A nanobody against a SnoaL-like domain-containing protein

The nanobody covered a patch of the target, a SnoaL-like domain-containing protein, where a strand lay beside a helical stretch. The strand offered backbone hydrogen bonds, while the helical surface presented small alanines and glycines next to longer polar side chains.

Target sequence: MRSAYRIVSDHYAASSRGDLAGMLADMDERTEWTEMAGFPLAGTYVGAAAIGAGVFQALQRDWEGFRVEIERLIDGGDSVIAVGRYAATHRRSGKSFEARVAHVWTVEDGRIRRFEQFCDTLLVDRATR

Starting nanobody: QVQLQESGGGLVQPGGSLRLSCAASGFTFSDPFSNWVRQAPGEGREWVSSIFWDTGTTYYADSVKGRFTIARDNVKNTLYLLMDSLKSDDTAVYYCARLTSDSGGGGRYTMSWGQGTQVTVSS

Co-folded model of the target and the binder:
């Protein structure tokens, strides 16, 4: 059984390739994915299907080149903290942003249980205008 | 309350074609996501295709690219999956699915599913 650190690392590797199936591979119907209040997609998405549609595909719809560049992963056993940056160009406004981000992951029984996003929502919001 | 009803499944030979339909009833929604997902016997659910309602942008799993086409008819409130060049490993129950919110304004989102339609590709 892969460690939480390995599972999160594999998720970001899939993300860097644009591999949606790989990004969802370690999630199930109970996974809770929270986009921070103030972020355009703010809310909690429950289950791999809702996360894929409501977050990953929605980001591709609204933003060109939306990516997370991870600067470091912090191994907390069953929890992992990622620190990095978002970068994207908003398709409607044409404006670009870069913003610092932290992600908190919780893994249980080899499955992603929770994801929580923390980011500079002001920079993101300004890019949508 | 939205109810999703799939139809158009059946038995087809390899290389054949089918068109699946998904009718929405109960409510008419302008939900931005419409999806097809499939489940083969003994397998988990596999995402197949998505269409964004407002932009028309489409996405496909690598396993179906170039063979399947997703489309939506806003007048009939109906989602379609056009399946060409079918292979035996496309055999599955196909579901349409859409994102729904429990509070109508954003807090907690889940996926709502239809009952499914069986597609069998048999040589």
């Amino acid at each position: 059984m892969r460690s939480a650190y390995r599972i999160v690392s594999d998720h970001y590797a899939a993300s860097s390739r644009g591999d949606l199936a790989g990004m969802l591979a370690d999630m199930d119907e109970r996974t809770e994915w929270t986009e921070m209040a103030g972020f355009p997609l703010a809310g909690t998405y429950v289950g791999a299907a809702a996360i894929g549609a409501g977050v990953f595909q929605a980001l591709q719809r609204d933003w060109e080149g939306f990516r997370v560049e991870i600067e470091r992963l912090i191994d907390g056993g069953d929890s992992v903290i990622a620190v990095g940056r978002y970068a994207a160009t908003h398709r409607r406004s044409g404006k670009s942003f870069e913003a610092r981000v932290a992600h908190v992951w919780t893994v249980e029984d080899g499955r992603i249980r929770r994801f929580e996003q923390f980011c500079d929502t002001l920079l993101v919001d300004r890019a949508t205008r | 309350q939205v109810q999703l009803q799939e139809s158009g499944g059946g038995l087809v030979q390899p290389g054949g074609s089918l068109r699946l339909s998904c009718a929405a009833s109960g409510f008419t929604f302008s939900d931005p996501f419409s999806n097809w997902v499939r489940q083969a016997p003994g397998e988990g659910r596999e995402w197949v295709s998505s269409i964004f309602w407002d932009t028309g942008t489409t996405y496909y799993a690598d396993s179906v690219k170039g063979r399947f086409t997703i489309a939506r008819d806003n007048v009939k409130n109906t989602l379609y999956l056009l399946m060409d060049s079918l292979k035996s490993d496309d055999t599955a129950v196909y579901y349409c699915a859409r994102l729904t919110s429990d509070s109508g304004g954003g807090g907690r989102y889940t996926m709502s599913w239809g009952q499914g339609t069986q597609v069998t590709v048999s040589s």

All structures and effects on binding were computed, and none was tested experimentally. Residues are numbered sequentially along each chain, without an antibody scheme. Each round was compared with the baseline, the best design up to that point.

Round 1 combined S50T and R108T, and predicted affinity was much lower. In the starting binder, S50 in CDR2 hydrogen-bonded to target Q57, while R108 in CDR3 formed a salt bridge with target E32 and rested against target V46. The variant could not be placed reliably, and either mutation could have been responsible.

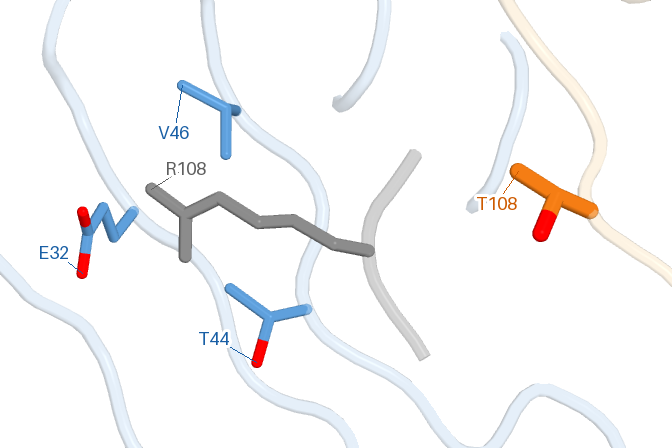
R108T overlaid on the earlier pose, with the old side chain gray, the new one orange and target E32, T44 and V46 blue. Here and below, any dashes link polar atoms that lie close in one sampled model; only those that persist from model to model count as bonds in the text.

In round 2, P32E with Y109V was predicted to be neutral. Binder position 32 in CDR1 made no consistent contact in either form. Valine at 109 preserved the tyrosine's backbone hydrogen bonds to target T44 and V46 and its contact with target Y45, suggesting that the ring was dispensable. The starting design remained the baseline.

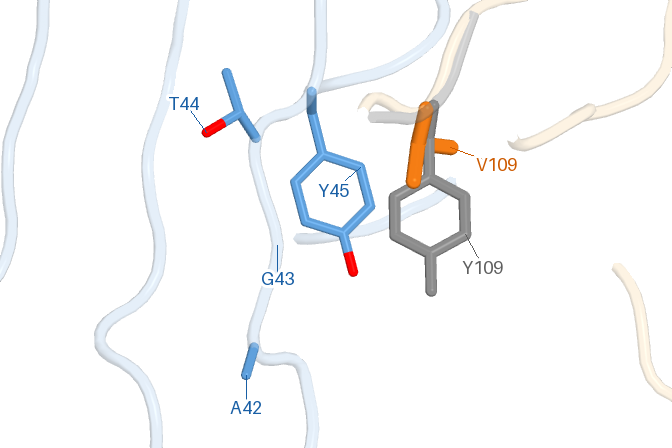
Y109V beside target A42, G43, T44 and Y45.

Round 3 introduced T55D and G105R, for a predicted gain. In CDR2, T55 had only grazed target R61, whereas the negatively charged aspartate formed a salt bridge with it. In CDR3, arginine replaced an unengaged glycine and hydrogen-bonded to the backbone of target P40, and neighboring binder G106 gained a backbone bond to target A42. Either site could have contributed, and both mutations were carried forward.

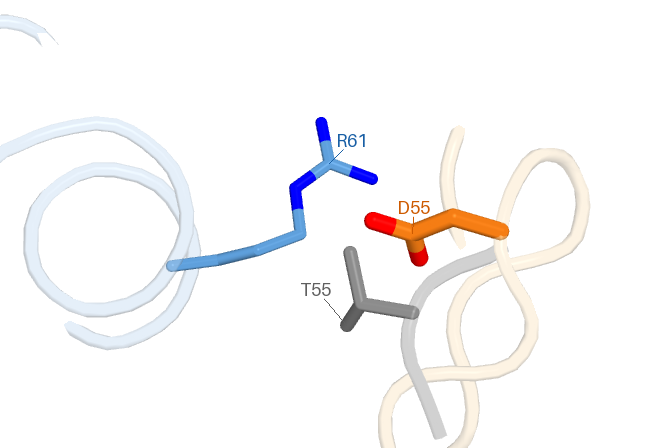
T55D beside target R61.

Y109D, in round 4, was predicted to be strongly deleterious and was dropped. The tyrosine had lain against target G43 and Y45 while its backbone paired with the strand. No dependable binding arrangement emerged with aspartate, possibly because a charge was costly to bury there.

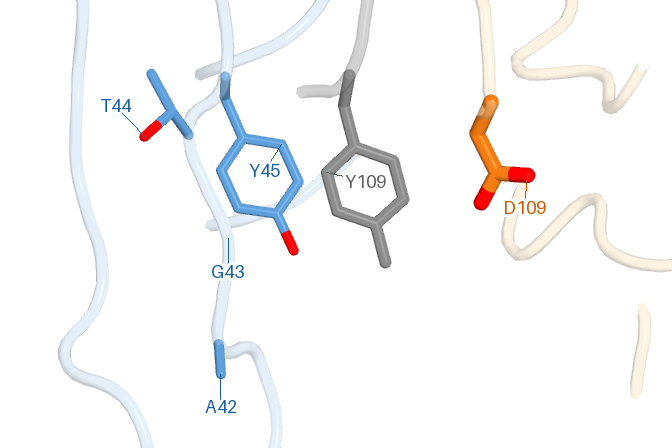
Y109D overlaid on the earlier pose, near target G43, T44 and Y45.

Round 5 tried M111F, which was expected to reduce affinity. This CDR3 methionine touched target A49, and phenylalanine reached target A50 and A53 as well. Broader contact was therefore no guarantee of improvement, and a rigid ring may have fitted the helix less comfortably than a flexible chain. Methionine stayed.

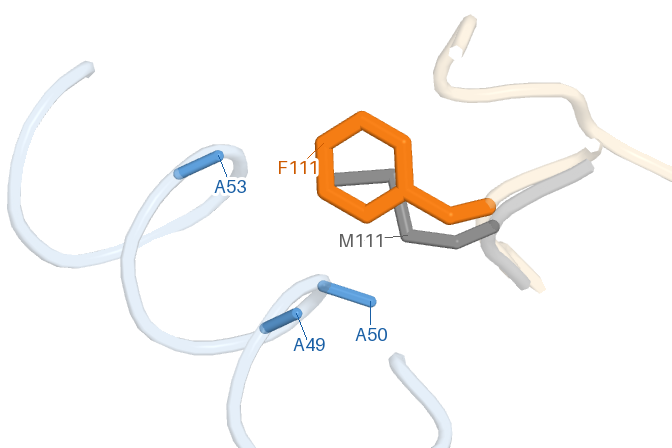
M111F beside target A49, A50 and A53.

With S103R and T110R in round 6, predicted binding was improved. Binder position 103 had no persistent partner before or after. T110 had rested against target V46, while its replacement only brushed target V46 and A50. These contacts did not explain the gain, but both CDR3 arginines entered the baseline.

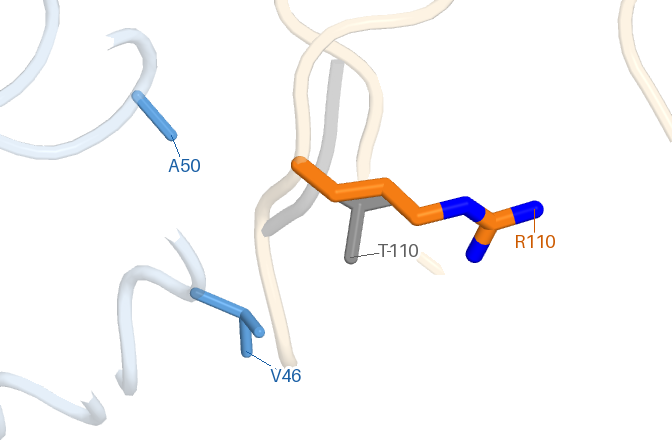
T110R beside target V46 and A50.

Round 7 paired R105G with M111P and gave a large predicted loss. The mutations removed the side chains that bonded to target P40 and touched target A49, and the resulting complex was too uncertain to interpret. Proline may also have distorted CDR3, although the two effects could not be separated. Neither mutation was kept.

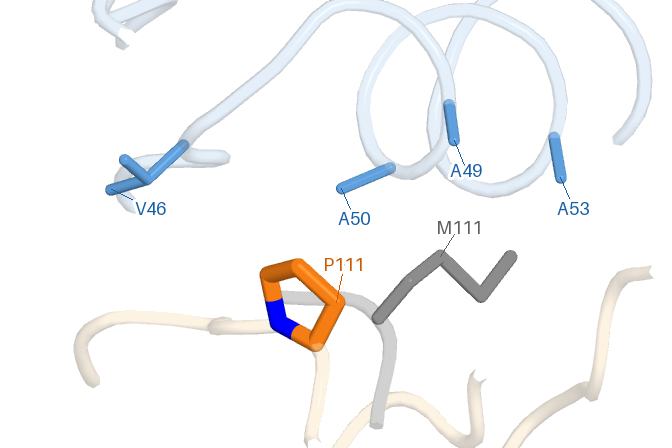
M111P near target V46, A49, A50 and A53.

G107N, in round 8, was expected to reduce affinity sharply. Its backbone hydrogen bond to target T44 survived, but binder R105 and G106 lost their bonds to target P40 and A42, respectively. Glycine can adopt backbone angles that are difficult for other residues, so it may have let the adjoining loop settle against the target. It was retained.

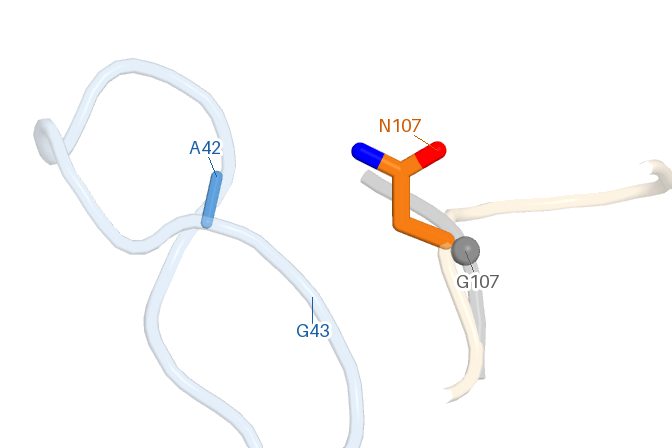
G107N beside target A42 and G43.

Round 9 tested Y109L, and predicted affinity fell far below the baseline. The tyrosine had paired with target T44 and V46, but the leucine variant had no reliable placement and was discarded. Since valine had been tolerated, hydrophobicity alone seemed a poor guide here, and the contacts left the difference unexplained.

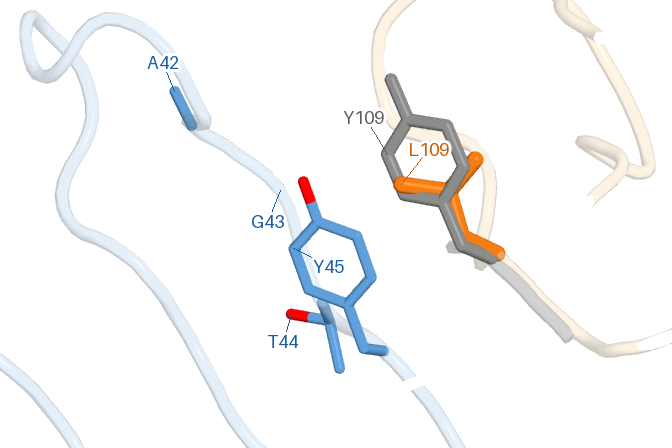
Y109L near target G43, T44 and Y45.

In round 10, D55S was predicted to be deleterious. Serine lost the salt bridge to target R61 without finding another partner, and binder T57 also lost contact with that arginine. This single mutation supported a contribution from the aspartate itself, probably through its charge, and D55 stayed.

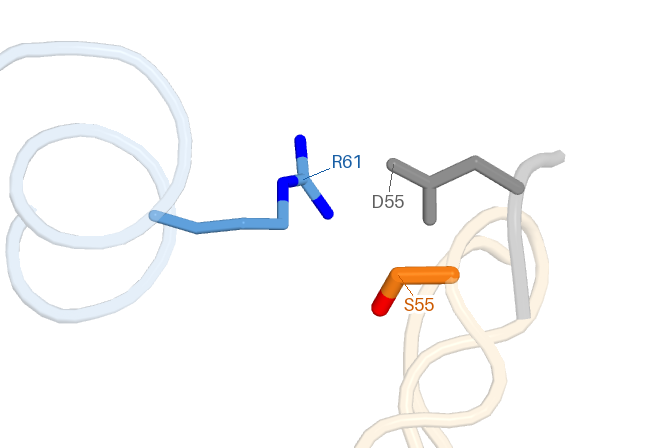
D55S beside target R61.

Round 11 brought F52P and T57P, and predicted binding was greatly reduced. Binder F52 had spread across target Q57, A58 and R61, and binder T57 had also leaned on that arginine. The variant yielded no trustworthy complex and was set aside. Loss of the aromatic surface and strain from two prolines in CDR2 were both plausible causes.

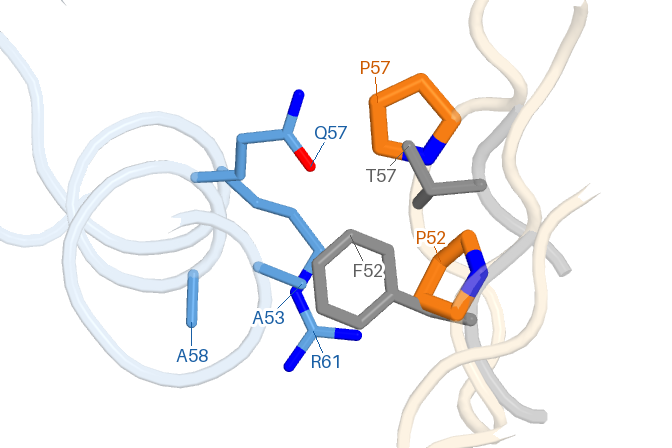
F52P and T57P overlaid on the earlier pose, near target A53, Q57, A58 and R61.

S34A, in round 12, was predicted to be beneficial and joined the baseline. Neither residue at this CDR1 position made steady contact with the target, and the bond from binder R105 to target P40 disappeared. The contacts thus offered no explanation, though an effect within the nanobody's own fold was possible.

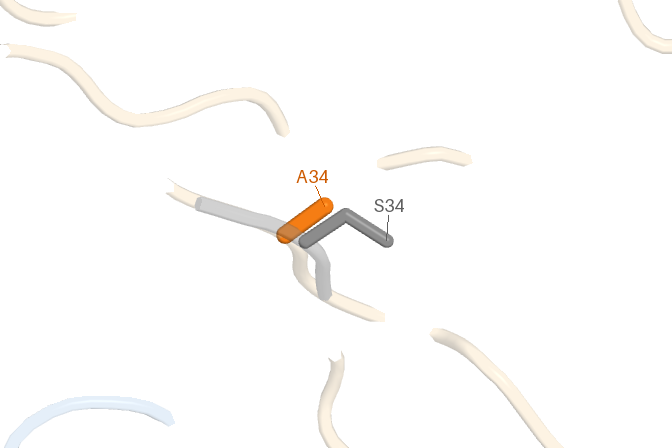
S34A, with no target residue close enough to be drawn.

Round 13 made R108Y, a predicted loss. Tyrosine maintained contact with target T44 and added target V46, but gave up the salt bridge to target E32. The charge pair appeared more valuable than the extra nonpolar contact, and arginine remained.

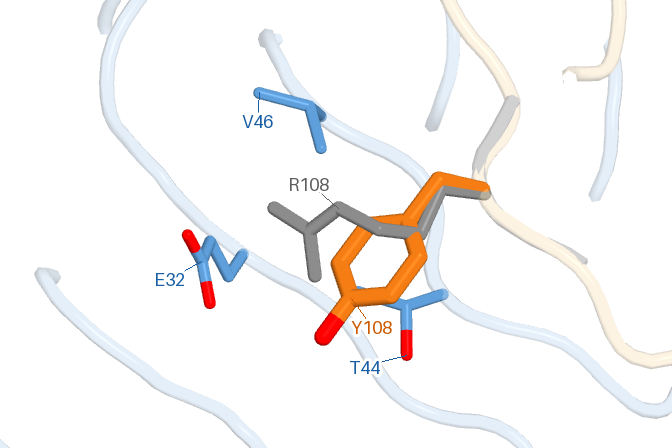
R108Y beside target E32, T44 and V46.

For G106E with Y109A, in round 14, predicted affinity was much lower. Both original residues had made backbone bonds, G106 to target A42 and Y109 to target T44 and V46. The variant's position on the target was unresolved, and it was rejected. Replacing a loop glycine may have disrupted the pairing, but neither mutation was tested alone.

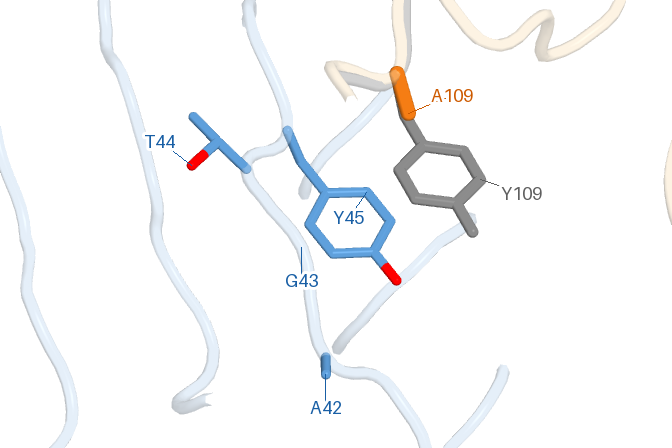
Y109A near target G43, T44 and Y45.

Round 15 tried F33V, which was expected to enhance affinity. The CDR1 phenylalanine had touched target A53 and Q57, whereas valine touched only A53. Meanwhile, binder S50 regained its hydrogen bond to target Q57, binder R105 its bond to target P40, and framework W113 its contact with target A49. The smaller side chain may have allowed closer seating, and it was adopted.

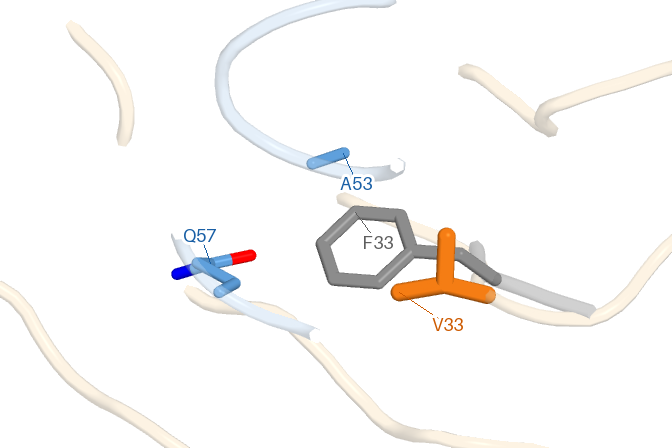
F33V beside target A53 and Q57.

N35W, in round 16, produced a predicted gain and was carried forward. Asparagine had only skimmed target A53 and Q57. Tryptophan covered target A49, G52, A53 and Q57 and hydrogen-bonded to that glutamine, while binder M111 gained contact with target A50. The small helix residues probably left room for a broad ring that could also donate a hydrogen bond.

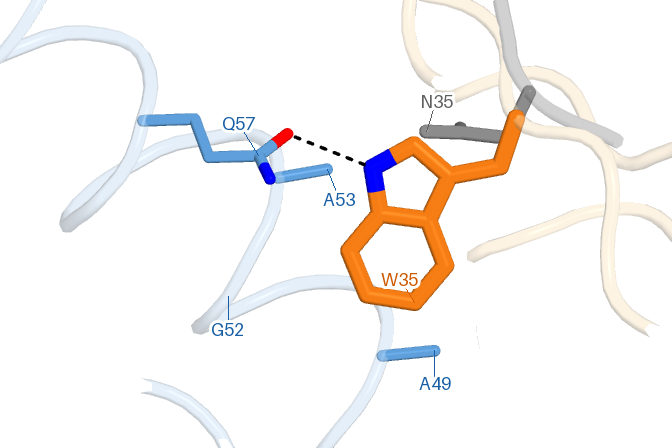
N35W beside target A49, G52, A53 and Q57.

In round 17, L99N lowered predicted affinity. Both residues at this CDR3 position touched target A50, and asparagine added a hydrogen bond to its backbone, while binder R105 lost its close fit against target P40. The new bond may not have repaid the cost of removing water from an amide. Leucine was kept.

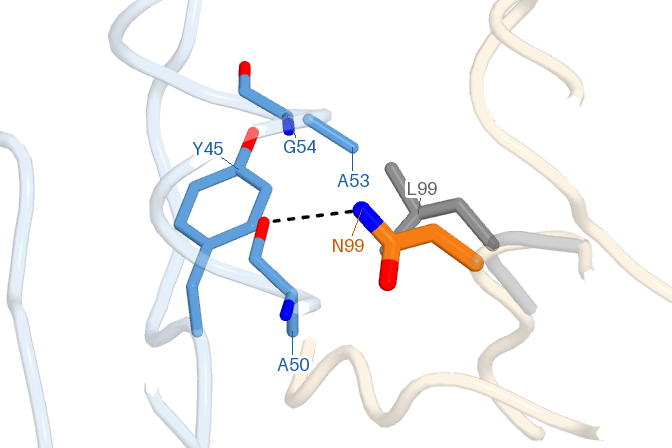
L99N beside target Y45, A50, A53 and G54.

Round 18 tested Y109S, and predicted binding was essentially unchanged, so the baseline stood. Like valine earlier, serine preserved the backbone bonds to target T44 and V46 and the contact with target Y45. This suggested a mainly backbone role, without explaining why leucine had fared so poorly on an earlier baseline.

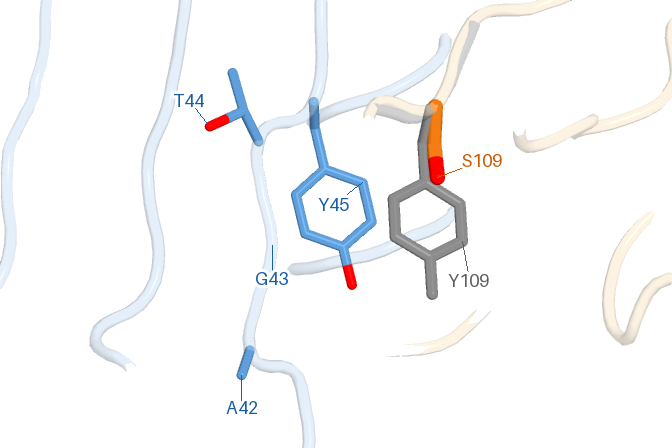
Y109S beside target G43, T44 and Y45.

The best design overall came from round 16 and carried F33V, S34A, N35W, T55D, S103R, G105R and T110R. Its interface was modeled with confidence, and its predicted binding was greatly improved over the start.

Final nanobody: QVQLQESGGGLVQPGGSLRLSCAASGFTFSDPVAWWVRQAPGEGREWVSSIFWDDGTTYYADSVKGRFTIARDNVKNTLYLLMDSLKSDDTAVYYCARLTSDRGRGGRYRMSWGQGTQVTVSS

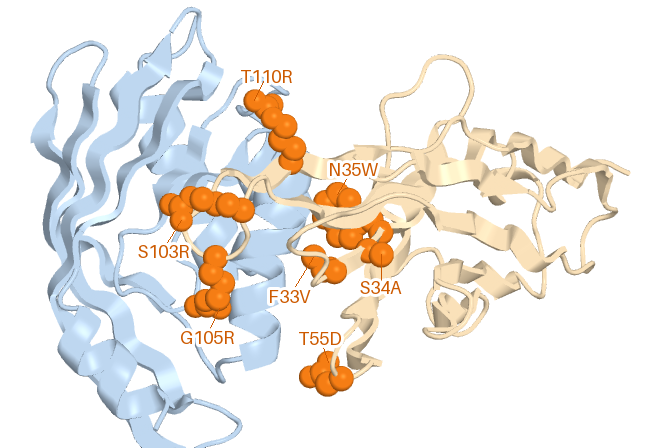
The final complex, with the target pale blue, the binder pale orange and side chains that differ from the start as orange spheres.

Along the target's strand and adjoining loop, the predictions favored backbone pairing from binder positions 106, 107 and 109 to target A42, T44 and V46. Glycine was preferred to asparagine at 107, and arginine at 108 suited target E32. Binder position 109 tolerated tyrosine, valine or serine, but not aspartate or leucine.

Over the helical surface, they favored a compact valine at binder position 33, a broad tryptophan at 35, and nonpolar leucine and methionine at 99 and 111. Binder S50 and F52 also engaged target Q57, and an acidic residue at binder position 55 complemented target R61. The changes to avoid were giving up the salt bridge at 55 or 108, making 99 polar, placing a ring at 111 and, on the weaker evidence of paired mutations, putting prolines into the contacting loops.